The target was a DUF2690 domain-containing protein from Thermomonosporaceae, possibly a single domain of it: MATATAAEAAAAPRSSAACTNAAGKYHGNVVGSHALVGYDSQGRPMEEGGTVKVWHSAACGTLWARVVKRAKYKDVARDTGISIDFYNTDLQRDDYLSSYAMTQGALETRAVPVGAHGSAQVGAAFLGDYEYTADQTVTF

The starting design was a 71-residue minibinder: MRPLTDEEPKEVFMSKLTIPVLEQSLLGDGMSEADQERLRELKARANDPEGAAEALAFLRKLYKEAKERQR

A model of the two together, with the target as the first chain:
């Protein structure tokens, strides 16, 4: 399984204005969007708690993800996580990024080096009235 | 590039995210020593889907109990 040891090798261009920003002012594209769904004890879907979007910049060869929670969680800090399994093009190996924080409203990962084309698996979760989760594979 | 046939099962991938998220929440509320030891045992087996499911079931039970105590 990939480990979270790639941070130093991938640090330089992540979240720079030249590659992308949350306001969409740079050339990156959304390559995935998925609701975080809460389930009851019987596994029935009860409600959406937020959305995770995955952004990719072909020009920079970078990918990152951002969870935005429903308005009811805007001012309430909740345990939140995002995980990315990806092929690290700087290290030339499979890698794994995990971001965890107790945040209000949103959580965004740093950018990871994935190259201009490829795929990644992105998961997101946070704890509110339900355990809200999303899992998706994106291609770019 | 990751080969499609070697992709990790979604259940194991998601457990690597959900286990720490639940654990951090519960540690902030103060887990008993017995519960912490049980969790360590379960996490040691969480590399496959059955072990991951057992660890998550334990954590979800504790999380539900903690929420019930708050209100």
């Amino acid at each position: 399984m990939a480990t979270a040891t790639a941070a130093e090798a991938a640090a330089a261009p992540r979240s720079s204005a030249a590659c992308t920003n949350a306001a969409g002012k740079y050339h990156g594209n959304v390559v995935g969007s998925h609701a975080l769904v809460g389930y009851d004890s019987q596994g029935r879907p009860m409600e959406e708690g937020g959305t995770v979007k995955v952004w990719h910049s072909a020009a920079c060869g970078t990918l990152w993800a951002r969870v935005v929670k429903r308005a009811k969680y805007k001012d309430v800090a909740r345990d939140t996580g995002i995980s990315i399994d990806f092929y690290n093009t700087d290290l030339q190996r499979d890698d794994y990024l995990s971001s965890y924080a107790m945040t209000q409203g949103a959580l965004e990962t740093r950018a990871v080096p994935v190259g201009a084309h490829g795929s990644a698996q992105v998961g997101a979760a946070f704890l509110g009235d339900y355990e809200y989760t999303a899992d998706q594979t994106v291609t770019f | 590039m990751r080969p499609l046939t070697d992709e990790e099962p979604k259940e194991v991938f998601m457990s690597k995210l959900t286990i720490p998220v639940l654990e951090q929440s519960l540690l902030g509320d103060g887990m008993s020593e017995a519960d912490q030891e049980r969790l360590r045992e379960l996490k040691a087996r969480a590399n496959d889907p059955e072990g991951a499911a057992e660890a998550l079931a334990f954590l979800r039970k504790l999380y539900k109990e903690a929420k019930e105590r708050q209100r």

The site lay across the target's β-strands. Small residues (G81, S83, G123, A125) formed its floor, bordered by Y100, L127 and the acidic D79, D85, E131 and D135. The binder laid F13, M14, L17 and V21 of helix 1 on this surface, while helix 3 contributed R60, Y63 and K67. Throughout, residues numbered 79 or higher belong to the target, and the rest to the binder.

All structures and binding effects were computed rather than measured, and may be mistaken. Each trial applied swaps to the current lead, initially the starting design, and was judged against it.

## Trial 1: P20D + R60M + Y63N

P20 in helix 1 rested on the target's Y100. In helix 3, R60 formed a salt bridge with E131, and Y63 touched L127 and hydrogen-bonded to the G128 backbone. The variant was predicted to bind far worse and could not be placed reliably. Lost helix 3 contacts or an added acid near an acidic site could have been responsible.

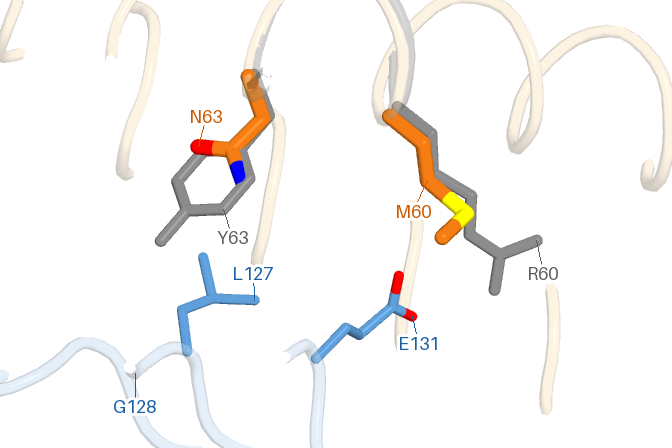
Y63N and R60M, overlaid on the earlier pose near target L127, G128 and E131, with old side chains gray, new ones orange and target residues blue. In every panel, a dashed line is a polar contact in that particular model; some don't hold up in repeat predictions, and the text doesn't count them.

## Trial 2: E8H + K10M + Q24R

Along helix 1, E8 sat near the like-charged D85, K10 lay against D135, and Q24 grazed D79 and Y100. The result was a poorer predicted binder. It adopted a different pose, with H8 free, M10 on Y100 and R24 paired with D135. Moving a positive charge along the helix may have encouraged this less favorable arrangement.

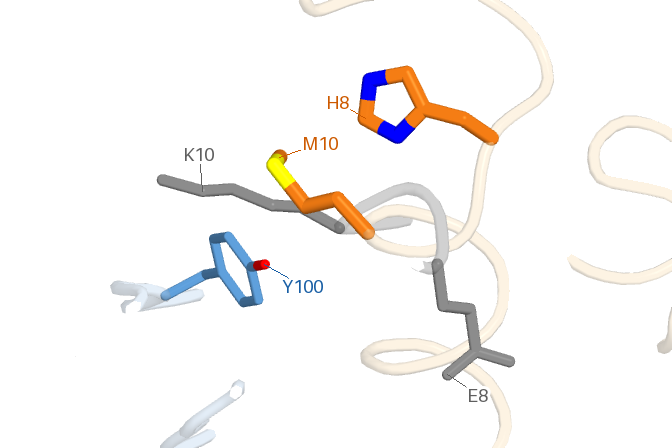
K10M and E8H with target Y100, the old binder overlaid on the new pose.

## Trial 3: R2Y + V21T + Q24Y

The loop residue R2 brushed Y87, Q24 skimmed D79 and Y100, and V21 nestled among D79, Y100 and L127. By the model, this variant was far less likely to bind. No dependable pose emerged. Threonine's hydroxyl may have been unwelcome where valine met nonpolar side chains, though either tyrosine could also have contributed.

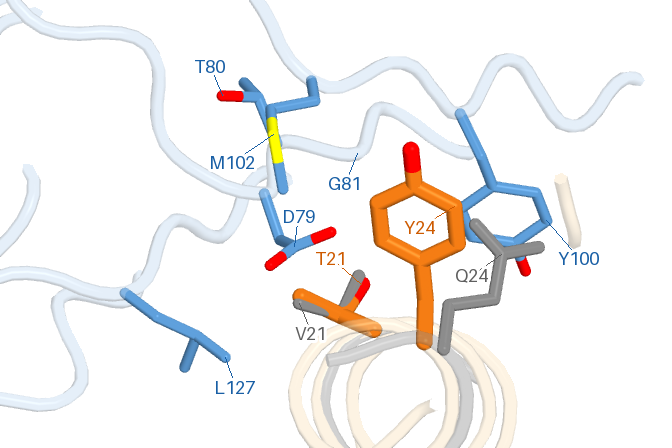
V21T and Q24Y, overlaid on the earlier pose near target D79, Y100, M102 and L127.

## Trial 4: K67R

K67 in helix 3 donated a hydrogen bond to the backbone of the target's D129. The swap was predicted to be beneficial, and the variant became the current lead. R67 formed a salt bridge with D129 and a hydrogen bond to the G128 backbone. Its broad guanidinium group, which can engage neighboring acceptors together, probably accounted for the gain.

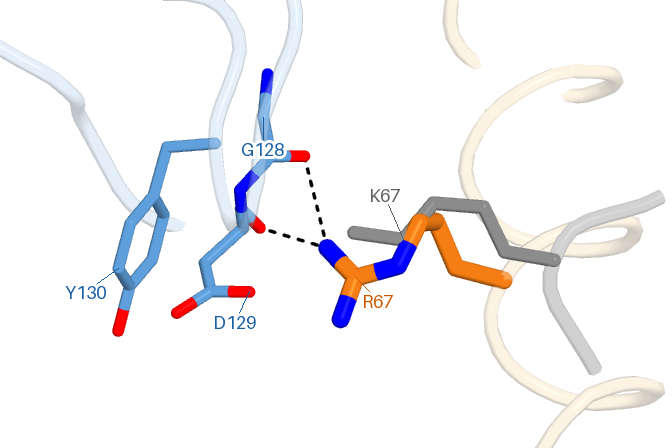
K67R beside target G128, D129 and Y130.

## Trial 5: R67M

Methionine replaced the arginine that had just engaged G128 and D129. This design was predicted to bind worse. M67 only grazed G128; elsewhere, L22 gained contact with E131 and F13 lost contact with Y96. An uncharged side chain with no hydrogen-bond donor presumably could not replace the polar links that arginine made in this lead.

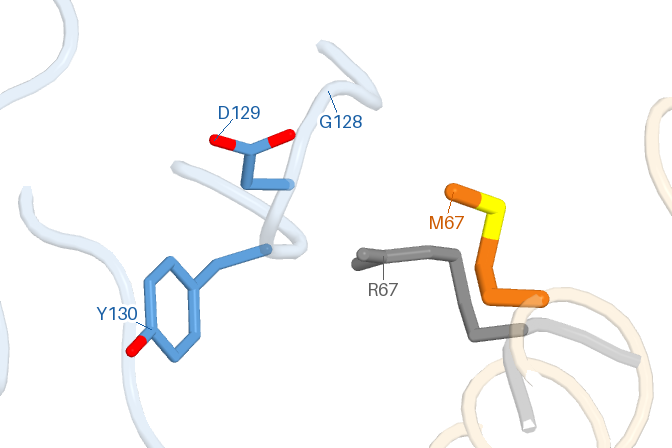
R67M beside target G128, D129 and Y130.

## Trial 6: V21T + Q24K + R60K

V21 contacted D79, Y100 and L127, Q24 now leaned on Y100, and R60 paired with E131. Together, the swaps were predicted to be strongly deleterious. T21 retained only L127, K24 made glancing contacts, and K60 had no steady partner. New contacts from E8 to Q121, and from T18 and L22 to E131, did not compensate. Keeping valine's shape and arginine's charge was apparently not enough.

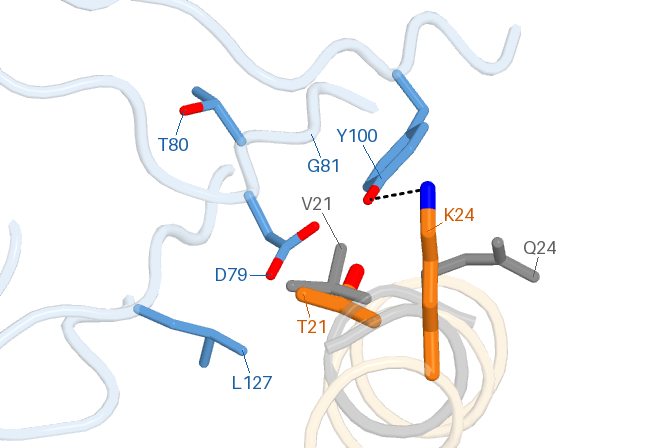
V21T and Q24K near target D79, Y100 and L127.

## Trial 7: M1K + F13S

The terminal M1 had no lasting contact, whereas F13 in helix 1 spread over S83, D85, Y96, Q121, V122, G123 and D135. The variant was a far poorer predicted binder. K1 stayed free, S13 scarcely reached D135, and the pose shifted, separating R2 from Y87 and K10 from D135. Loss of the broad aromatic contact was the likelier cause.

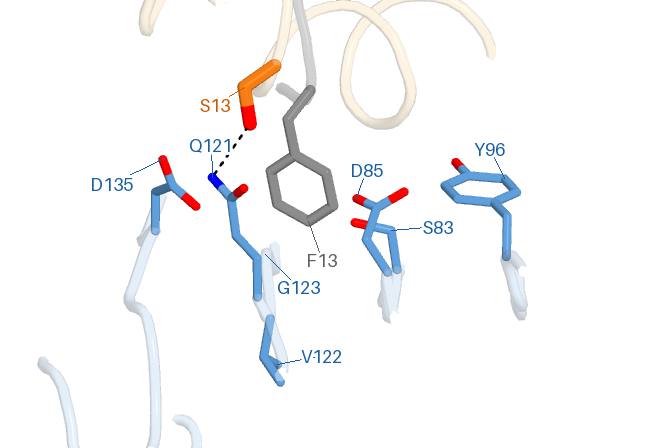
F13S with target S83, D85, Y96, Q121, V122, G123 and D135.

## Trial 8: K10R + P20G

K10 lay against D135, while P20 had no steady contact in the current lead. The pair was predicted to bind better, and both swaps were carried forward. R10 made a salt bridge with D135 and a hydrogen bond to T137, and G20 brushed Y100. The binder's S25 gained a hydrogen bond to D79 and L17 reached Y100, although contacts with Y96 and the Y63 bond to G128 disappeared. Arginine's reach may have helped, as may removing a proline from within the helix.

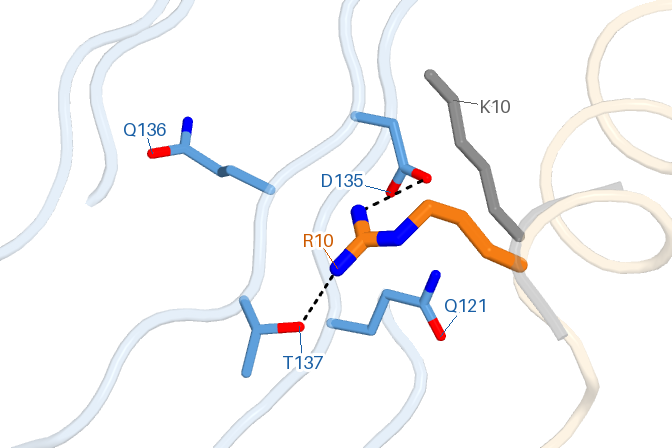
K10R near target Q121, D135, Q136 and T137.

## Trial 9: F13Y + Q24E

F13 covered S83, D85, Q121 to G123 and D135, and Q24 rested on Y100. The model made this variant far less likely to bind. Y13 kept most of that packing and hydrogen-bonded to the backbones of S83, Q121 and G123, while E24 stayed on Y100. Burying a hydroxyl or bringing an acid near D79 might have been costly, but this trial could not separate the two.

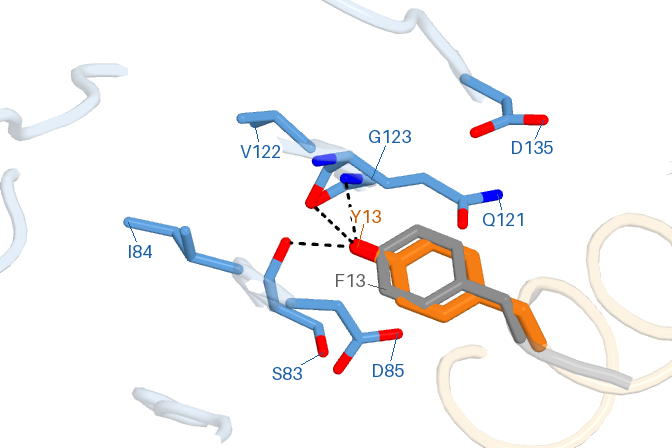
F13Y among target S83, D85, Q121, V122 and G123.

## Trial 10: M14F + V21A

In helix 1, M14 lay along T133, A134 and D135, and V21 met D79, Y100 and L127. Predicted binding was much worse, with no trustworthy pose. A rigid ring may have fitted poorly where flexible methionine had lain, and alanine may have left a gap beside L127.

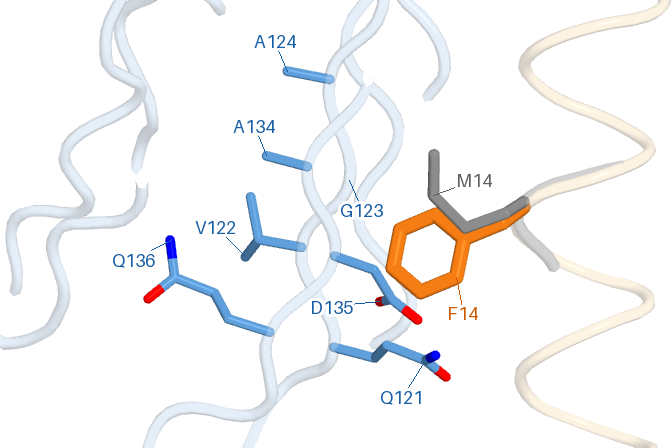
M14F, overlaid on the earlier pose near target G123, A124, A134 and D135.

## Trial 11: R10K + F13N + L22R

R10 engaged D135 and T137, F13 covered the patch around G123, and L22 in helix 1 touched L127. The combination was predicted to be highly deleterious, and its placement was uncertain. Turning two hydrophobic contact residues polar was a plausible cause, perhaps compounded by the return to lysine.

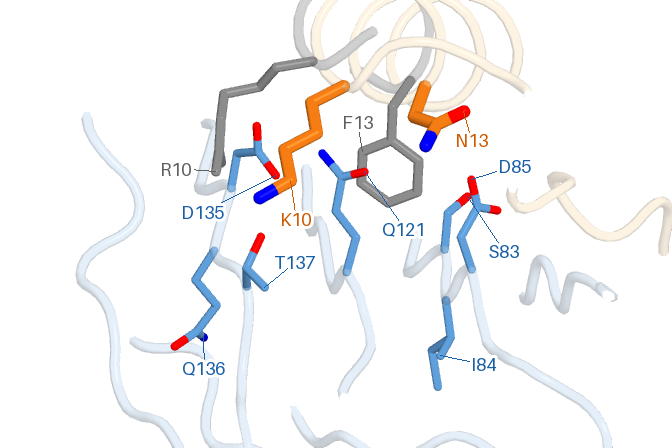
F13N and R10K, overlaid on the earlier pose near target S83, D85, Q121, D135 and T137.

## Trial 12: F13Y

This time the ring lying over S83, D85, Q121 to G123 and D135 gained a hydroxyl with no accompanying swap. The design was predicted to bind far worse. Y13 again formed hydrogen bonds to the target backbone and lost contact with D135. Those bonds probably failed to repay the cost of stripping water from the hydroxyl, and this swap alone could have explained trial 9.

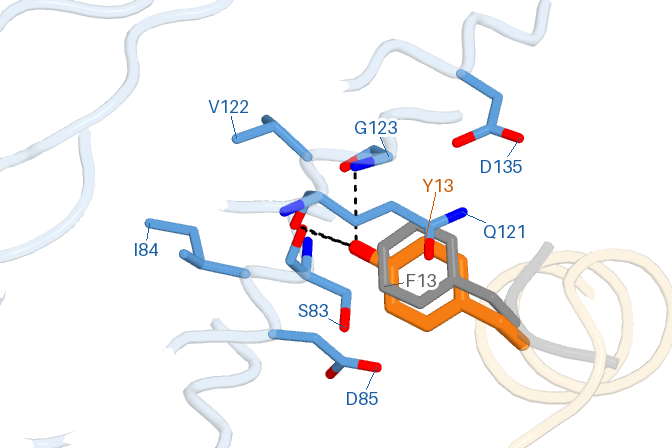
F13Y with target S83, D85, Q121, G123 and D135.

## Trial 13: T5Y + L17F + R60H

The loop residue T5 had no steady partner, L17 sat on the floor formed by G81 to S83 and G123 to A125 while touching Y100, and R60 paired with E131. A much poorer predicted binder resulted, without a reliable pose. Phenylalanine may have been too bulky for leucine's seat, and the shorter, mostly neutral histidine was unlikely to preserve the salt bridge.

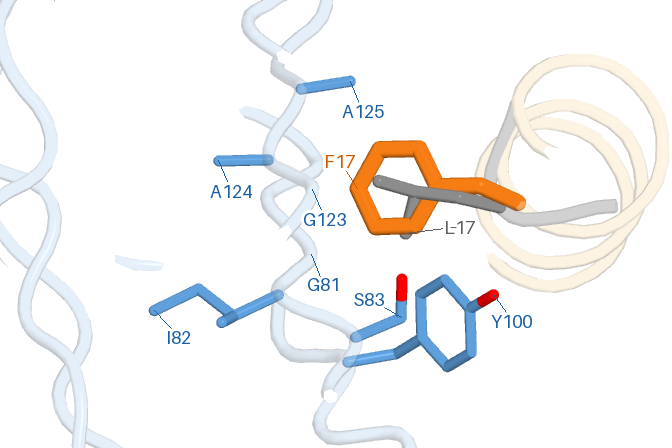
L17F near target G81, S83, Y100, G123 and A125.

## Trial 14: T5V + R67H

T5 made no lasting contact, and R67 by now only grazed G128. These swaps were predicted to be neutral, so the current lead stood. V5 brushed D94, H67 had no steady partner, and F13 lost contact with D135. Because the D129 salt bridge was already absent from this lead, replacing arginine probably sacrificed little.

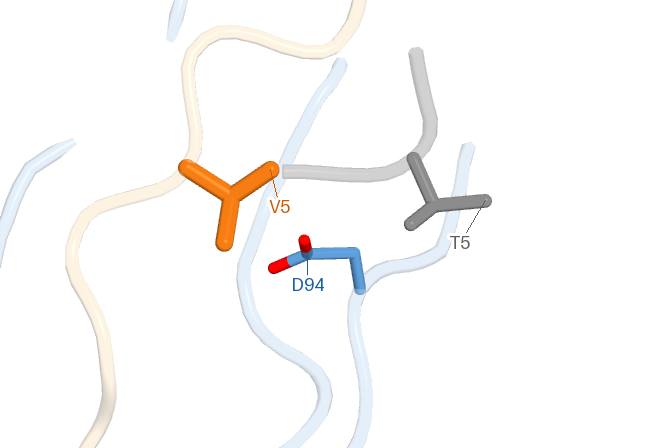
T5V near target D94, the old binder overlaid on the new pose.

## Trial 15: T18S

T18 in helix 1 just reached E131 and T133. By the model, the serine variant was about as likely to bind, and it was not kept. S18 formed a hydrogen bond to E131, and E8 no longer sat close to D85. Competition from water may have left the new bond with little net value.

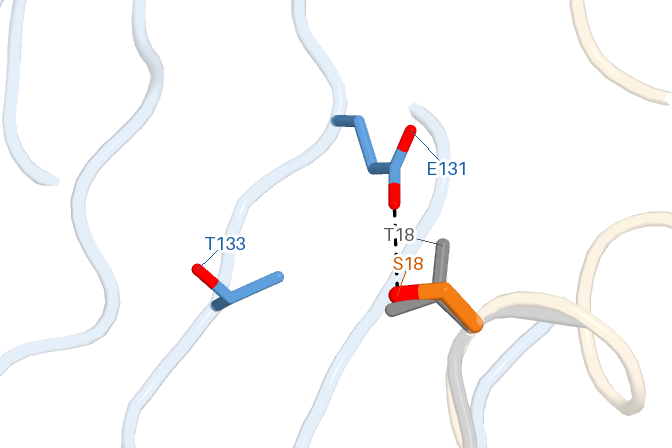
T18S beside target E131 and T133.

## Trial 16: T18I + Q24F + G28R

Along helix 1, T18 skimmed E131 and T133, Q24 rested on Y100, and G28 had no steady contact. This variant was a better predicted binder and became the current lead. I18 packed against E131 and T133, F24 spread across D79, Y100, A101 and M102, and R28 paired with D79 while touching M102. L17 lost contact with Y100. The enlarged interface likely explained the gain, though no single swap could be credited.

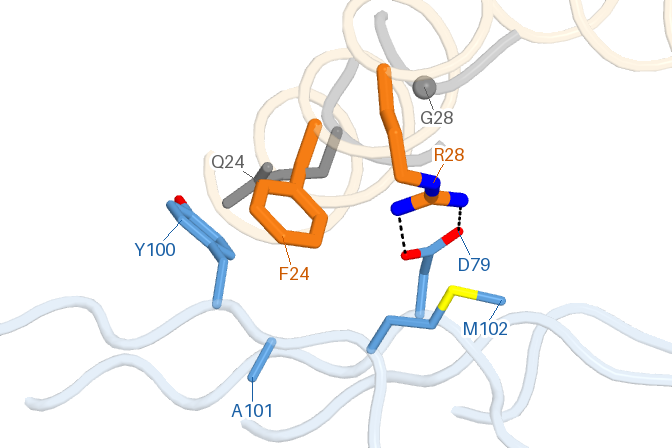
Q24F and G28R with target D79, Y100, A101 and M102.

## Trial 17: R60I

R60 still linked helix 3 to the target's E131 through a salt bridge. Its replacement was predicted to be deleterious. I60 found no steady contact, and the rest of the interface was unchanged, suggesting that the charge pair itself was useful.

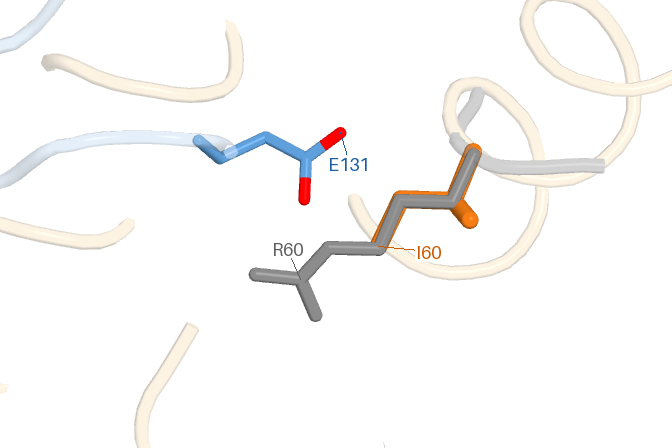
R60I near target E131.

## Trial 18: R10Y + L17Y + R60G

R10 and R60 paired with D135 and E131, respectively, while L17 occupied the floor of the site. The variant was far less likely to bind, by the model, and could not be positioned with confidence. Removing both charges while crowding a large, hydroxyl-bearing ring onto the floor offered several possible causes.

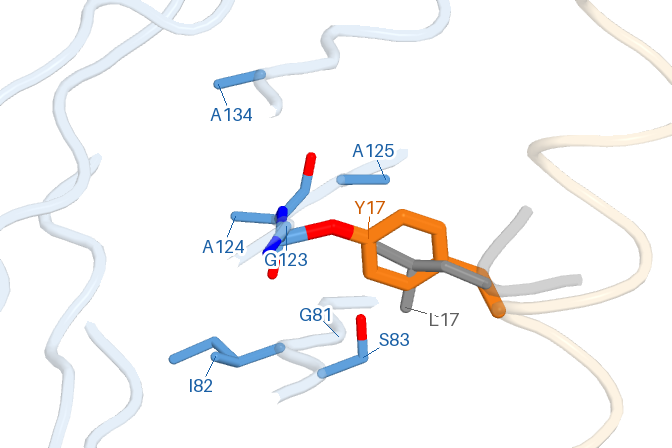
L17Y, overlaid on the earlier pose near target G81, S83, G123, A125 and A134.

## Trial 19: Y63R

Y63 in helix 3 leaned on the target's L127. The swap was predicted to be neutral and was not carried forward. R63 also lay against L127, so arginine's aliphatic stem may have stood in for the ring.

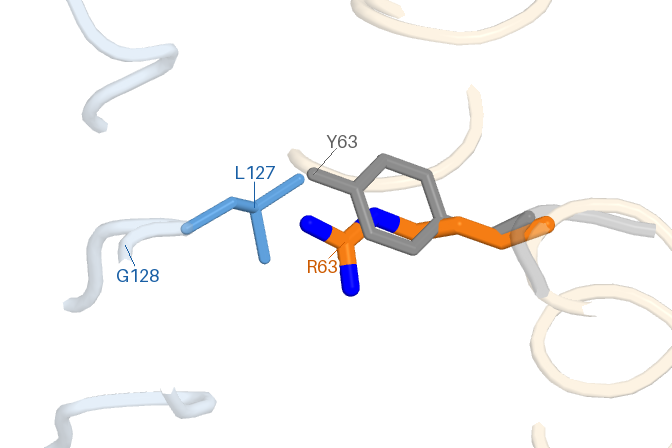
Y63R beside target L127 and G128.

## The final design and the target's preferences

The best design overall came from trial 16 and carried K10R + T18I + P20G + Q24F + G28R + K67R. It was predicted to bind far better than the start, with a confidently modelled interface.

Its sequence was: MRPLTDEEPREVFMSKLIIGVLEFSLLRDGMSEADQERLRELKARANDPEGAAEALAFLRKLYKEARERQR

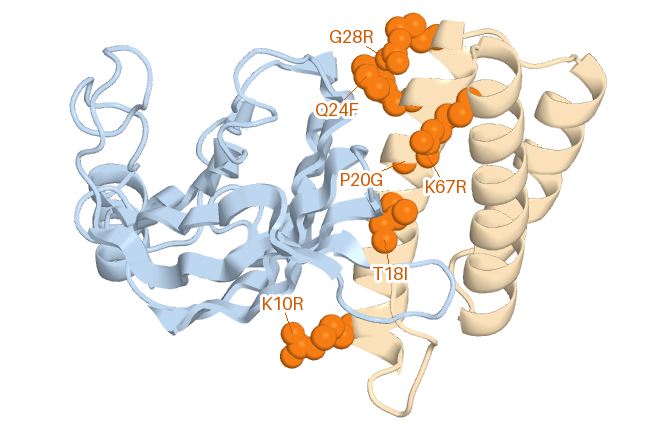
The final complex, with the target pale blue, the binder pale orange and side chains that differ from the start as orange spheres.

The predictions favored a helix with a hydrophobic face laid across the target's strands, built from F13, M14, L17, I18, V21, L22 and F24. The evidence was clearest for phenylalanine at binder position 13, where even tyrosine carried a large predicted penalty. Methionine at 14, leucine at 17 and valine at 21 also appeared worth keeping, although they were only changed alongside other residues. Larger nonpolar side chains at 18 and 24, and glycine in place of proline at 20, belonged to favorable combinations.

Around this face, the predictions favored arginines facing the target's acids: R10 with D135, R28 with D79 and R60 with E131, supported by a hydrogen bond from S25 to D79. Arginine at 67 seemed to matter only while it reached D129, and position 63 accepted either tyrosine or arginine against L127. By the model, the changes to avoid were polar side chains at 13 and loss of the salt bridge at 60, and, less certainly, aromatic rings at 14 or 17 and smaller or more polar residues at 21.